The starting design was a 90-residue minibinder modelled against nitrogen regulatory protein P-II from Chloroflexota. It laid its first helix across the target's β-sheet and paired its fifth strand with the edge of that sheet.

Target sequence: MKLILAILRDIDHDAVSQALTSAGYRVTMIASTGGFWRRGNTTLMVGCEDEQVEPALQIIRNNCQTPAEPGTRHATIFVIKVDQYVHF

Starting sequence: SNEDMRLLADVLAEIAKYFYPDIEILGVDFLYEAEEIIVDGEPARRAEIFIKFREGGKIYLLTIRAYVFKNPEEPEVPSVIIYGIEVKEQ

The two are predicted to dock like this:
């Protein structure tokens, strides 16, 4: 099991979320509206199997717009494994 | 990078608040060790993420321990293994 955290610009989150859900992924959206300094980003959480990670990354890459300003990041993505199963 | 670790730490705090909306985040910090170690045959750096929060009038520290792996082909997609999660009342 893997957890993908995709930190996207607000302009990209709808297209990315829609493309992922259309491909059969479960997507949870976390908007940083309560944070004290974070604006303009949306975090998507995607839980999936190991084999599903690369297709999901490709969907994310294909659905982010090119940044309007030079030096602006497209997205930041963490692929996370939680190793708690080993303790039980 | 330290910027990526700051972002991860902040996002993990927002995730905690999403699932536990009654908490109040008091602070978010991290340590990111410069030394590379070998984890499962791959170079990784150890990290700890500290999230201080209040719930029910009490203060707690959430510590998340992780190995962070570079992805040389996709530097914007680091892989992370979380190997420890601990909550202690302060």
């Amino acid at each position: 099991m893997k957890l993908i955290l995709a930190i996207l610009r607000d302009i990209d989150h709808d297209a990315v979320s829609q493309a992922l859900t259309s491909a059969g992924y479960r997507v949870t959206m976390i908007a940083s509206t309560g944070g004290f300094w974070r604006r303009g980003n949306t975090t998507l959480m995607v839980g999936c199997e190991d084999e599903q990670v690369e297709p999901a990354l490709q969907i994310i890459r294909n659905n982010c717009q090119t940044p309007a300003e030079p030096g602006t990041r497209h997205a930041t993505i963490f692929v996370i494994k939680v190793d708690q199963y080993v303790h039980f | 990078s330290n910027e990526d670790m700051r972002l991860l730490a902040d996002v993990l705090a927002e995730i905690a608040k999403y699932f536990y909306p009654d908490i109040e985040i008091l602070g978010v910090d991290f340590l990111y060790e410069a030394e590379e170690i070998i984890v499962d045959g791959e170079p990784a750096r150890r990290a700890e993420i500290f999230i201080k929060f209040r719930e029910g009038g009490k203060i707690y520290l959430l510590t998340i321990r992780a190995y962070v792996f570079k992805n040389p082909e996709e530097p914007e997609v680091p892989s992370v293994i979380i190997y420890g999660i601990e909550v202690k009342e302060q």

Along the binder's helix, L7 and V11 rested on target I7, L8 on target F78, I15 on target L5, I30 and M45, and Y18 on target T28 and I30. Binder P78, V80 and I82 made backbone hydrogen bonds to target V79, K81 and D83, while binder D4 and E74 formed salt bridges with target R73 and R61, respectively.

All structures and changes in binding described here were computed, and none was measured in a laboratory. Each variant carried one mutation in the parent sequence, meaning the best design up to that point.

## V77->M

The V77->M variant's predicted affinity probably stayed level with that of the parent sequence, which was retained. Methionine on the binder's strand lay against target L57 and I77, as valine had, and binder V11 picked up a contact with target W37. The longer side chain appeared to be accommodated without finding a new partner.

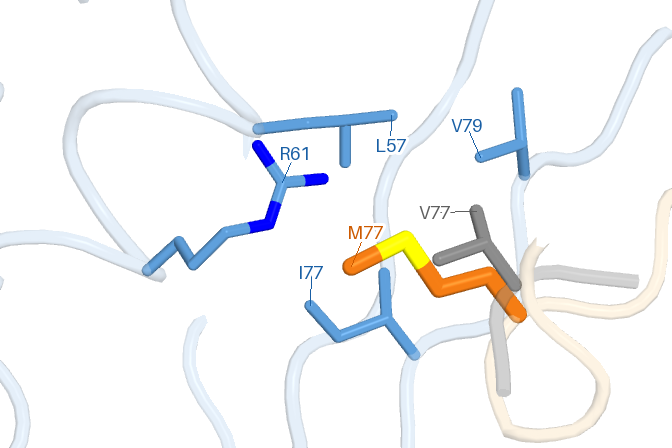
V77->M, with the old side chain in gray, the new one in orange, and target L57, R61, I77 and V79 in blue. Only one of the repeated predictions is pictured each time, with dashes for its possible hydrogen bonds; the text goes by what most predictions agree on, which may be fewer bonds.

## L8->I

Set against the parent sequence, the computed affinity of the L8->I variant came out far behind. Leucine in the binder's helix had rested on target F78, whereas the variant could not be placed on the target with confidence. Isoleucine is the same size but branches next to the backbone, which suggests that shape mattered here as well as hydrophobicity.

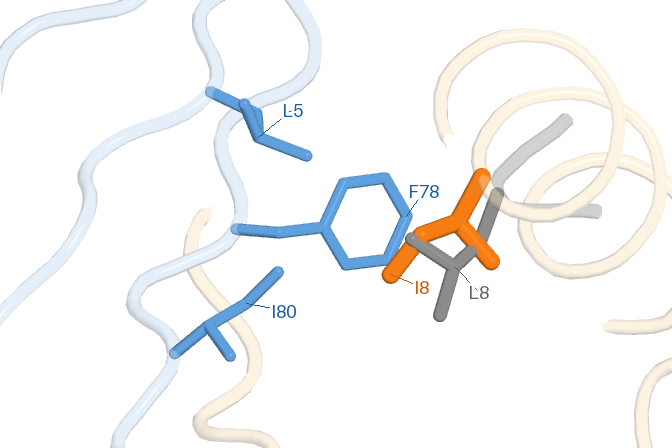
L8->I beside target L5, F78 and I80.

## V11->A

Introducing V11->A left the binder's predicted affinity essentially unchanged, and valine was kept. Valine had pressed against target I7, while alanine only grazed target I7 and T43. Binder I25 and V28 gained contacts with target W37, which may have offset the thinner packing under the helix.

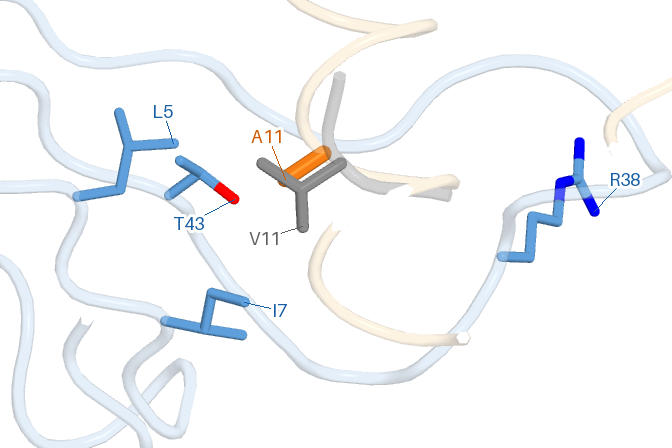
V11->A with target L5, I7, R38 and T43.

## I82->W

The I82->W variant's modelled affinity probably sank far below that of the parent sequence. Isoleucine had lain against target I80 and V82 while its backbone bonded to target K81 and D83. With tryptophan, no reliable bound arrangement emerged. The indole may have been too bulky to let this end of the strand pair with the target.

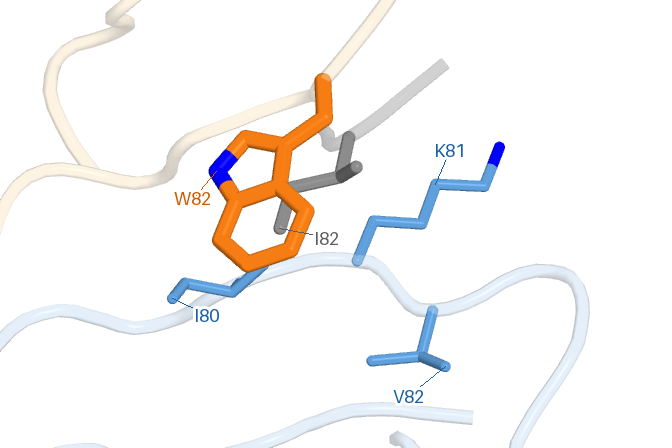
I82->W alongside target I80, K81 and V82.

## E14->D

The predicted affinity of the E14->D variant came out ahead of the parent sequence, and the mutation was carried forward. Glutamate in the binder's helix had only brushed target I30 and S32. Aspartate settled against target S32 and T33, hydrogen-bonded to both the backbone and side chain of that threonine, and formed a salt bridge with target R38. Binder K17 also came to rest on target T33. With the charge unchanged, the likely advantage was a shorter reach that suited the target's loop.

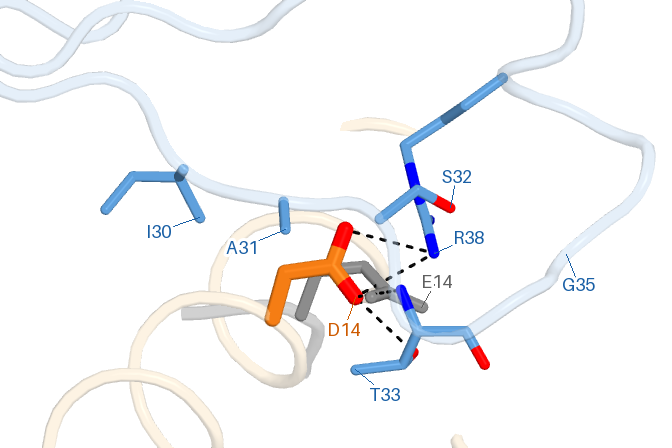
E14->D among target I30, S32, T33 and R38.

## L8->M

Introducing L8->M into the new parent sequence decreased its predicted affinity. Methionine preserved leucine's contact with target F78, but the salt bridge between binder D14 and target R38 was lost. A flexible, unbranched chain may have seated the helix less precisely. Together with the isoleucine variant, this pointed to a preference for leucine's particular shape.

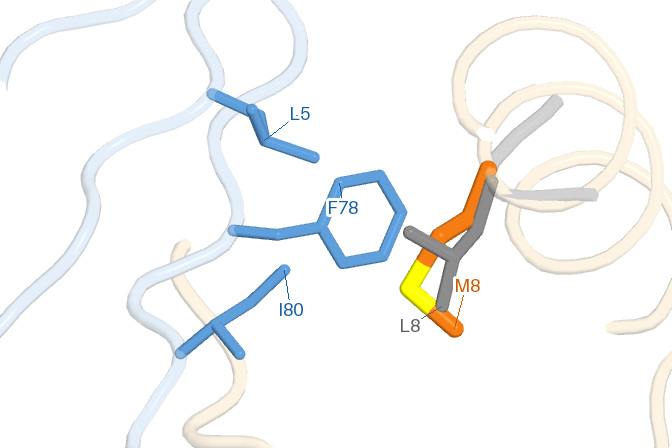
L8->M with target L5, F78 and I80.

## E76->L

The E76->L variant's computed affinity probably remained level with that of the parent sequence, and the mutation was not adopted. Glutamate in this binder loop had skimmed target I77, and leucine made only glancing contact with target R73 and I77. Neither side chain seemed engaged enough for its chemistry to matter.

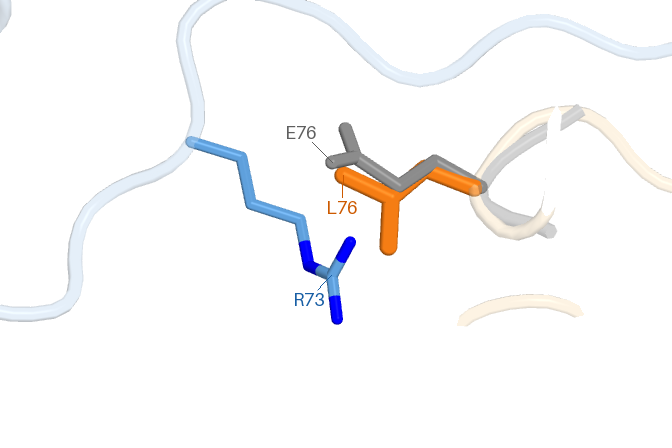
E76->L near target R73.

## S79->T

In predicted affinity, the S79->T variant came out even with the parent sequence, so serine stayed. Although the position lay within the binder's pairing strand, both residues touched target V79 only lightly. Side chains alternate between the faces of a strand, and this one probably pointed away from the main packing surface.

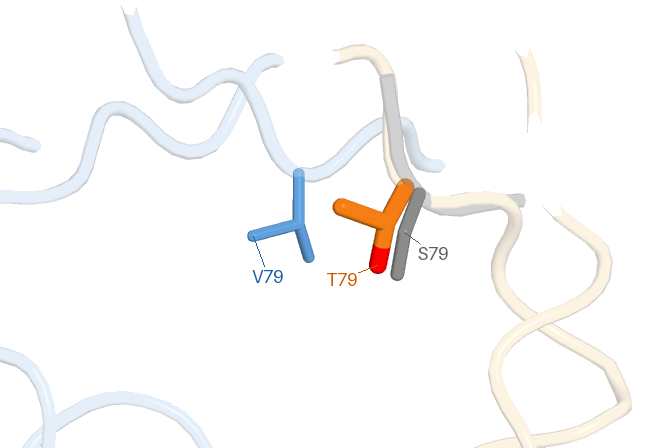
S79->T next to target V79.

## L12->V

Introducing L12->V lowered the binder's expected affinity. Leucine in the helix had only just reached target L5, and valine made no lasting target contact. Larger changes appeared on the strand, where binder I82 lost its backbone bonds to target K81 and D83 and its packing against target V82, although binder I81 gained a contact with target K81. Leucine may therefore have acted indirectly, supporting the arrangement of helix and strand.

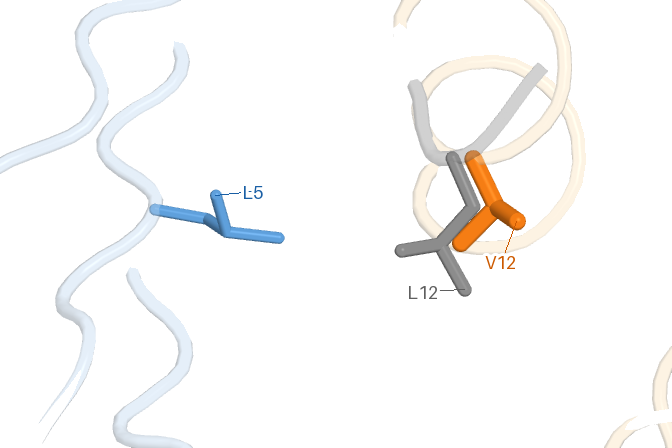
L12->V near target L5.

## A13->T

The A13->T variant's predicted affinity probably held level with that of the parent sequence, and alanine was retained. A faint contact between this helix position and target T33 disappeared. Among the shifts elsewhere, binder L7 reached target F78 and binder E76 made a backbone bond to target I77, while binder V11 left target T43. These changes apparently amounted to little overall.

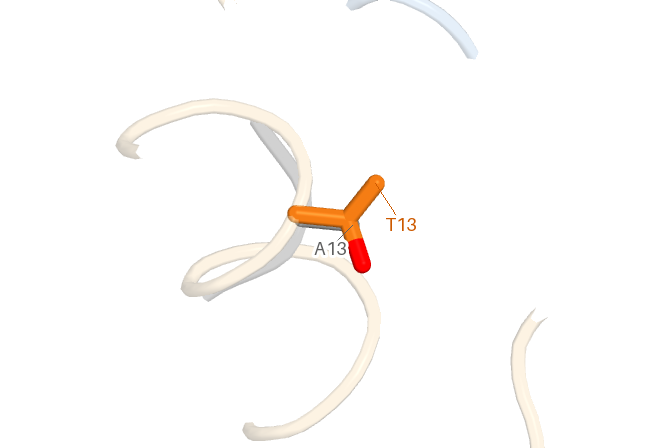
A13->T, with no target residue close enough to be drawn.

## V11->Q

Compared with the parent sequence, the modelled affinity of the V11->Q variant came out far behind. Glutamine lay against target I7 and T43, as valine had, and even added a hydrogen bond to the threonine, so the contacts alone did not explain the result. Given that alanine had been tolerated, one plausible cause was the cost of burying a larger, polar group on a mostly hydrophobic surface.

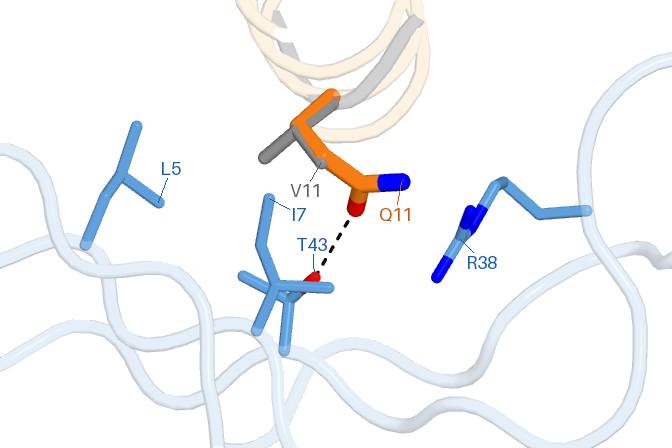
V11->Q with target L5, I7, R38 and T43.

## I15->V

Introducing I15->V increased the binder's predicted affinity, making E14->D/I15->V the parent sequence. Valine kept isoleucine's contacts with target I30 and M45 but gave up target L5. Earlier in the helix, binder L7 gained target W37 and F78, and binder D10 hydrogen-bonded to target W37, while binder V11 lost target T43. Removing one carbon may have let the whole helix settle more favorably.

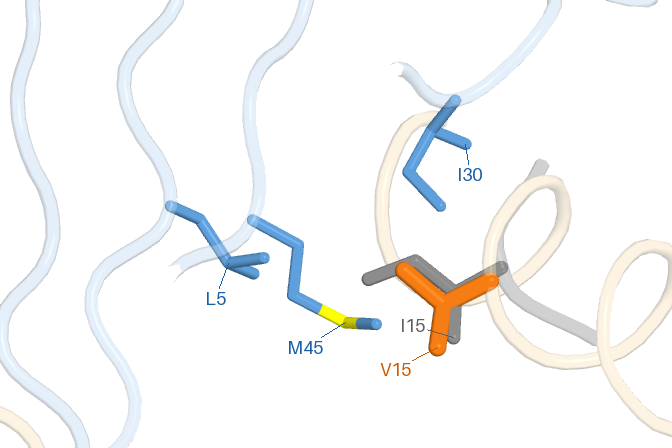
I15->V among target L5, I30 and M45.

## L8->P

The L8->P variant's computed affinity probably fell far below that of the parent sequence. Where leucine had met target F78, proline yielded no trustworthy model of the complex. Proline lacks the backbone amide hydrogen used in helical bonding, so it likely distorted the helix as well as removing leucine's fit.

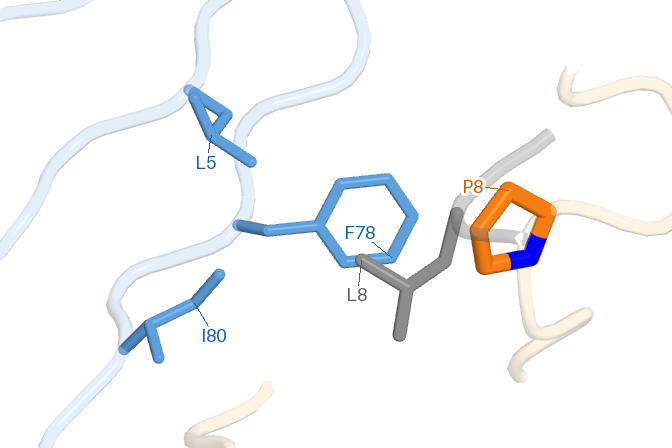
The L8->P variant laid onto the earlier design's pose, with target L5, F78 and I80.

## P78->I

Set against the parent sequence, the predicted affinity of the P78->I variant came out ahead, and the parent became E14->D/I15->V/P78->I. Isoleucine retained proline's packing against target F78 and its backbone bond to target V79, and added a backbone bond to target I77. Unlike proline, it has an amide hydrogen to donate, which probably helped by extending the strand pairing.

Elsewhere, the backbone of binder P75 bonded to target R73, and binder V15 exchanged target I30 for target L5. Binder D10 lost its bond to target W37, and binder V77 parted from target L57.

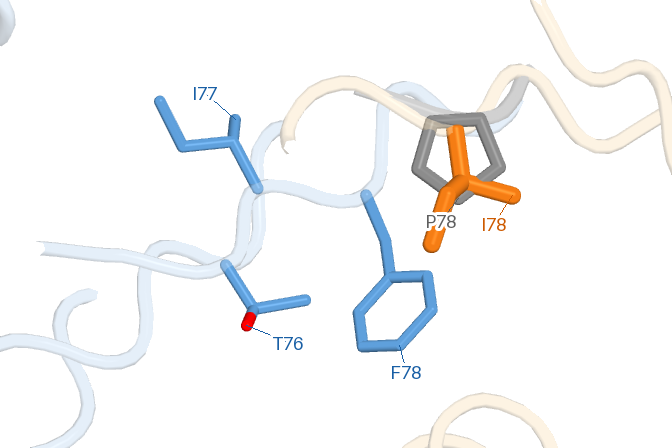
P78->I alongside target T76, I77 and F78.

## Y18->E

Introducing Y18->E left the modelled affinity about the same, and the parent sequence stood. Tyrosine in the binder's helix had covered target T28, I30 and M45, whereas glutamate kept only target I30. Binder V15 regained target I30, perhaps compensating in part. The ring seemed to contribute less than its broad contact suggested.

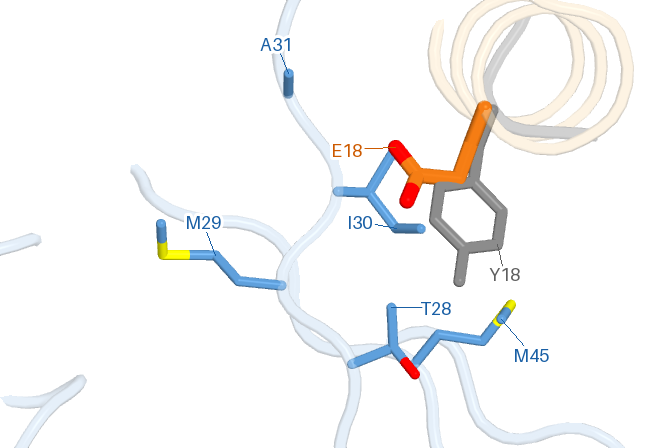
Y18->E with target T28, M29, I30, A31 and M45.

## V80->F

The V80->F variant's predicted affinity probably dropped far below that of the parent sequence. Phenylalanine preserved valine's backbone bonds to target V79 and K81 and its contact with target I80. It also reached target F78, and binder V77 regained target L57. The contacts offered no clear reason for the drop, although the ring may have crowded the space where the binder's strand and helix met the target.

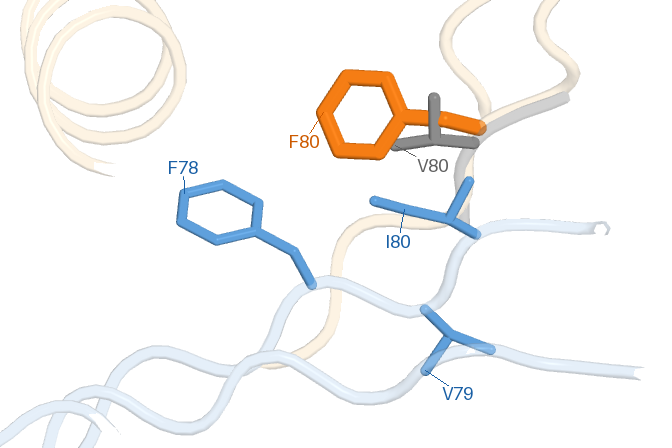
V80->F beside target F78, V79 and I80.

## Y20->R

The computed affinity of the Y20->R variant came out even with the parent sequence, and tyrosine was kept. Neither residue at this binder loop position made a persistent contact with the target, which probably explains why an added charge mattered so little.

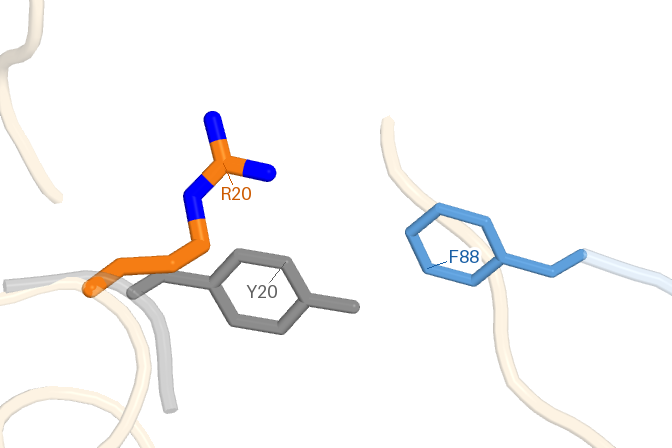
Y20->R with target F88.

## Y18->H

Introducing Y18->H made no appreciable difference to predicted affinity, and the parent sequence was retained. Like glutamate, histidine kept target I30 and lost target T28 and M45, while binder V15 regained target I30. The agreement between such different replacements suggested a permissive position.

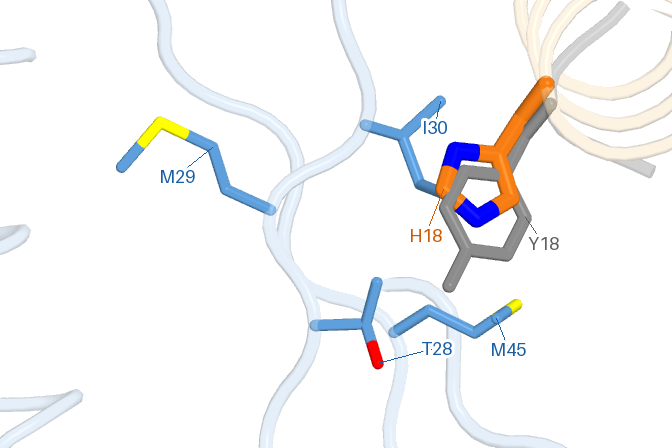
Y18->H with target T28, M29, I30 and M45.

## The resulting design

The highest-ranked variant was E14->D/I15->V/P78->I. Its predicted binding was far better than that of the starting design, and its interface was modelled with confidence.

Final sequence: SNEDMRLLADVLADVAKYFYPDIEILGVDFLYEAEEIIVDGEPARRAEIFIKFREGGKIYLLTIRAYVFKNPEEPEVISVIIYGIEVKEQ

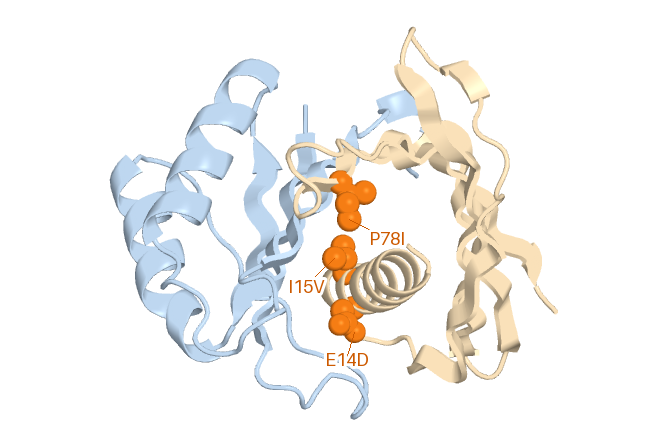
The whole final complex, with the target in pale blue, the binder in pale orange and the side chains of E14->D/I15->V/P78->I as orange spheres.

The predictions favored a binder that paired a strand with the target's edge from I77 to K81. Binder I78 and V80 supplied the central backbone bonds and, with I82, placed moderately sized aliphatic side chains against target F78 and I80. Isoleucine, with its free backbone amide, was preferred to proline at binder position 78.

On the binder's helix, the predictions favored leucine at position 8 against target F78, a supporting leucine at 12, and small nonpolar residues at 11 and 15 over target L5, I7 and M45. Aspartate suited binder position 14, where its hydrogen bonds to target T33 persisted in the final model although its salt bridge to target R38 did not. Binder positions 13, 18, 20, 76, 77 and 79 tolerated the replacements tried.

The binder changes to avoid, by the same predictions, were replacing L8, shortening L12, placing a larger polar side chain at 11, and putting bulky aromatic rings at 80 or 82.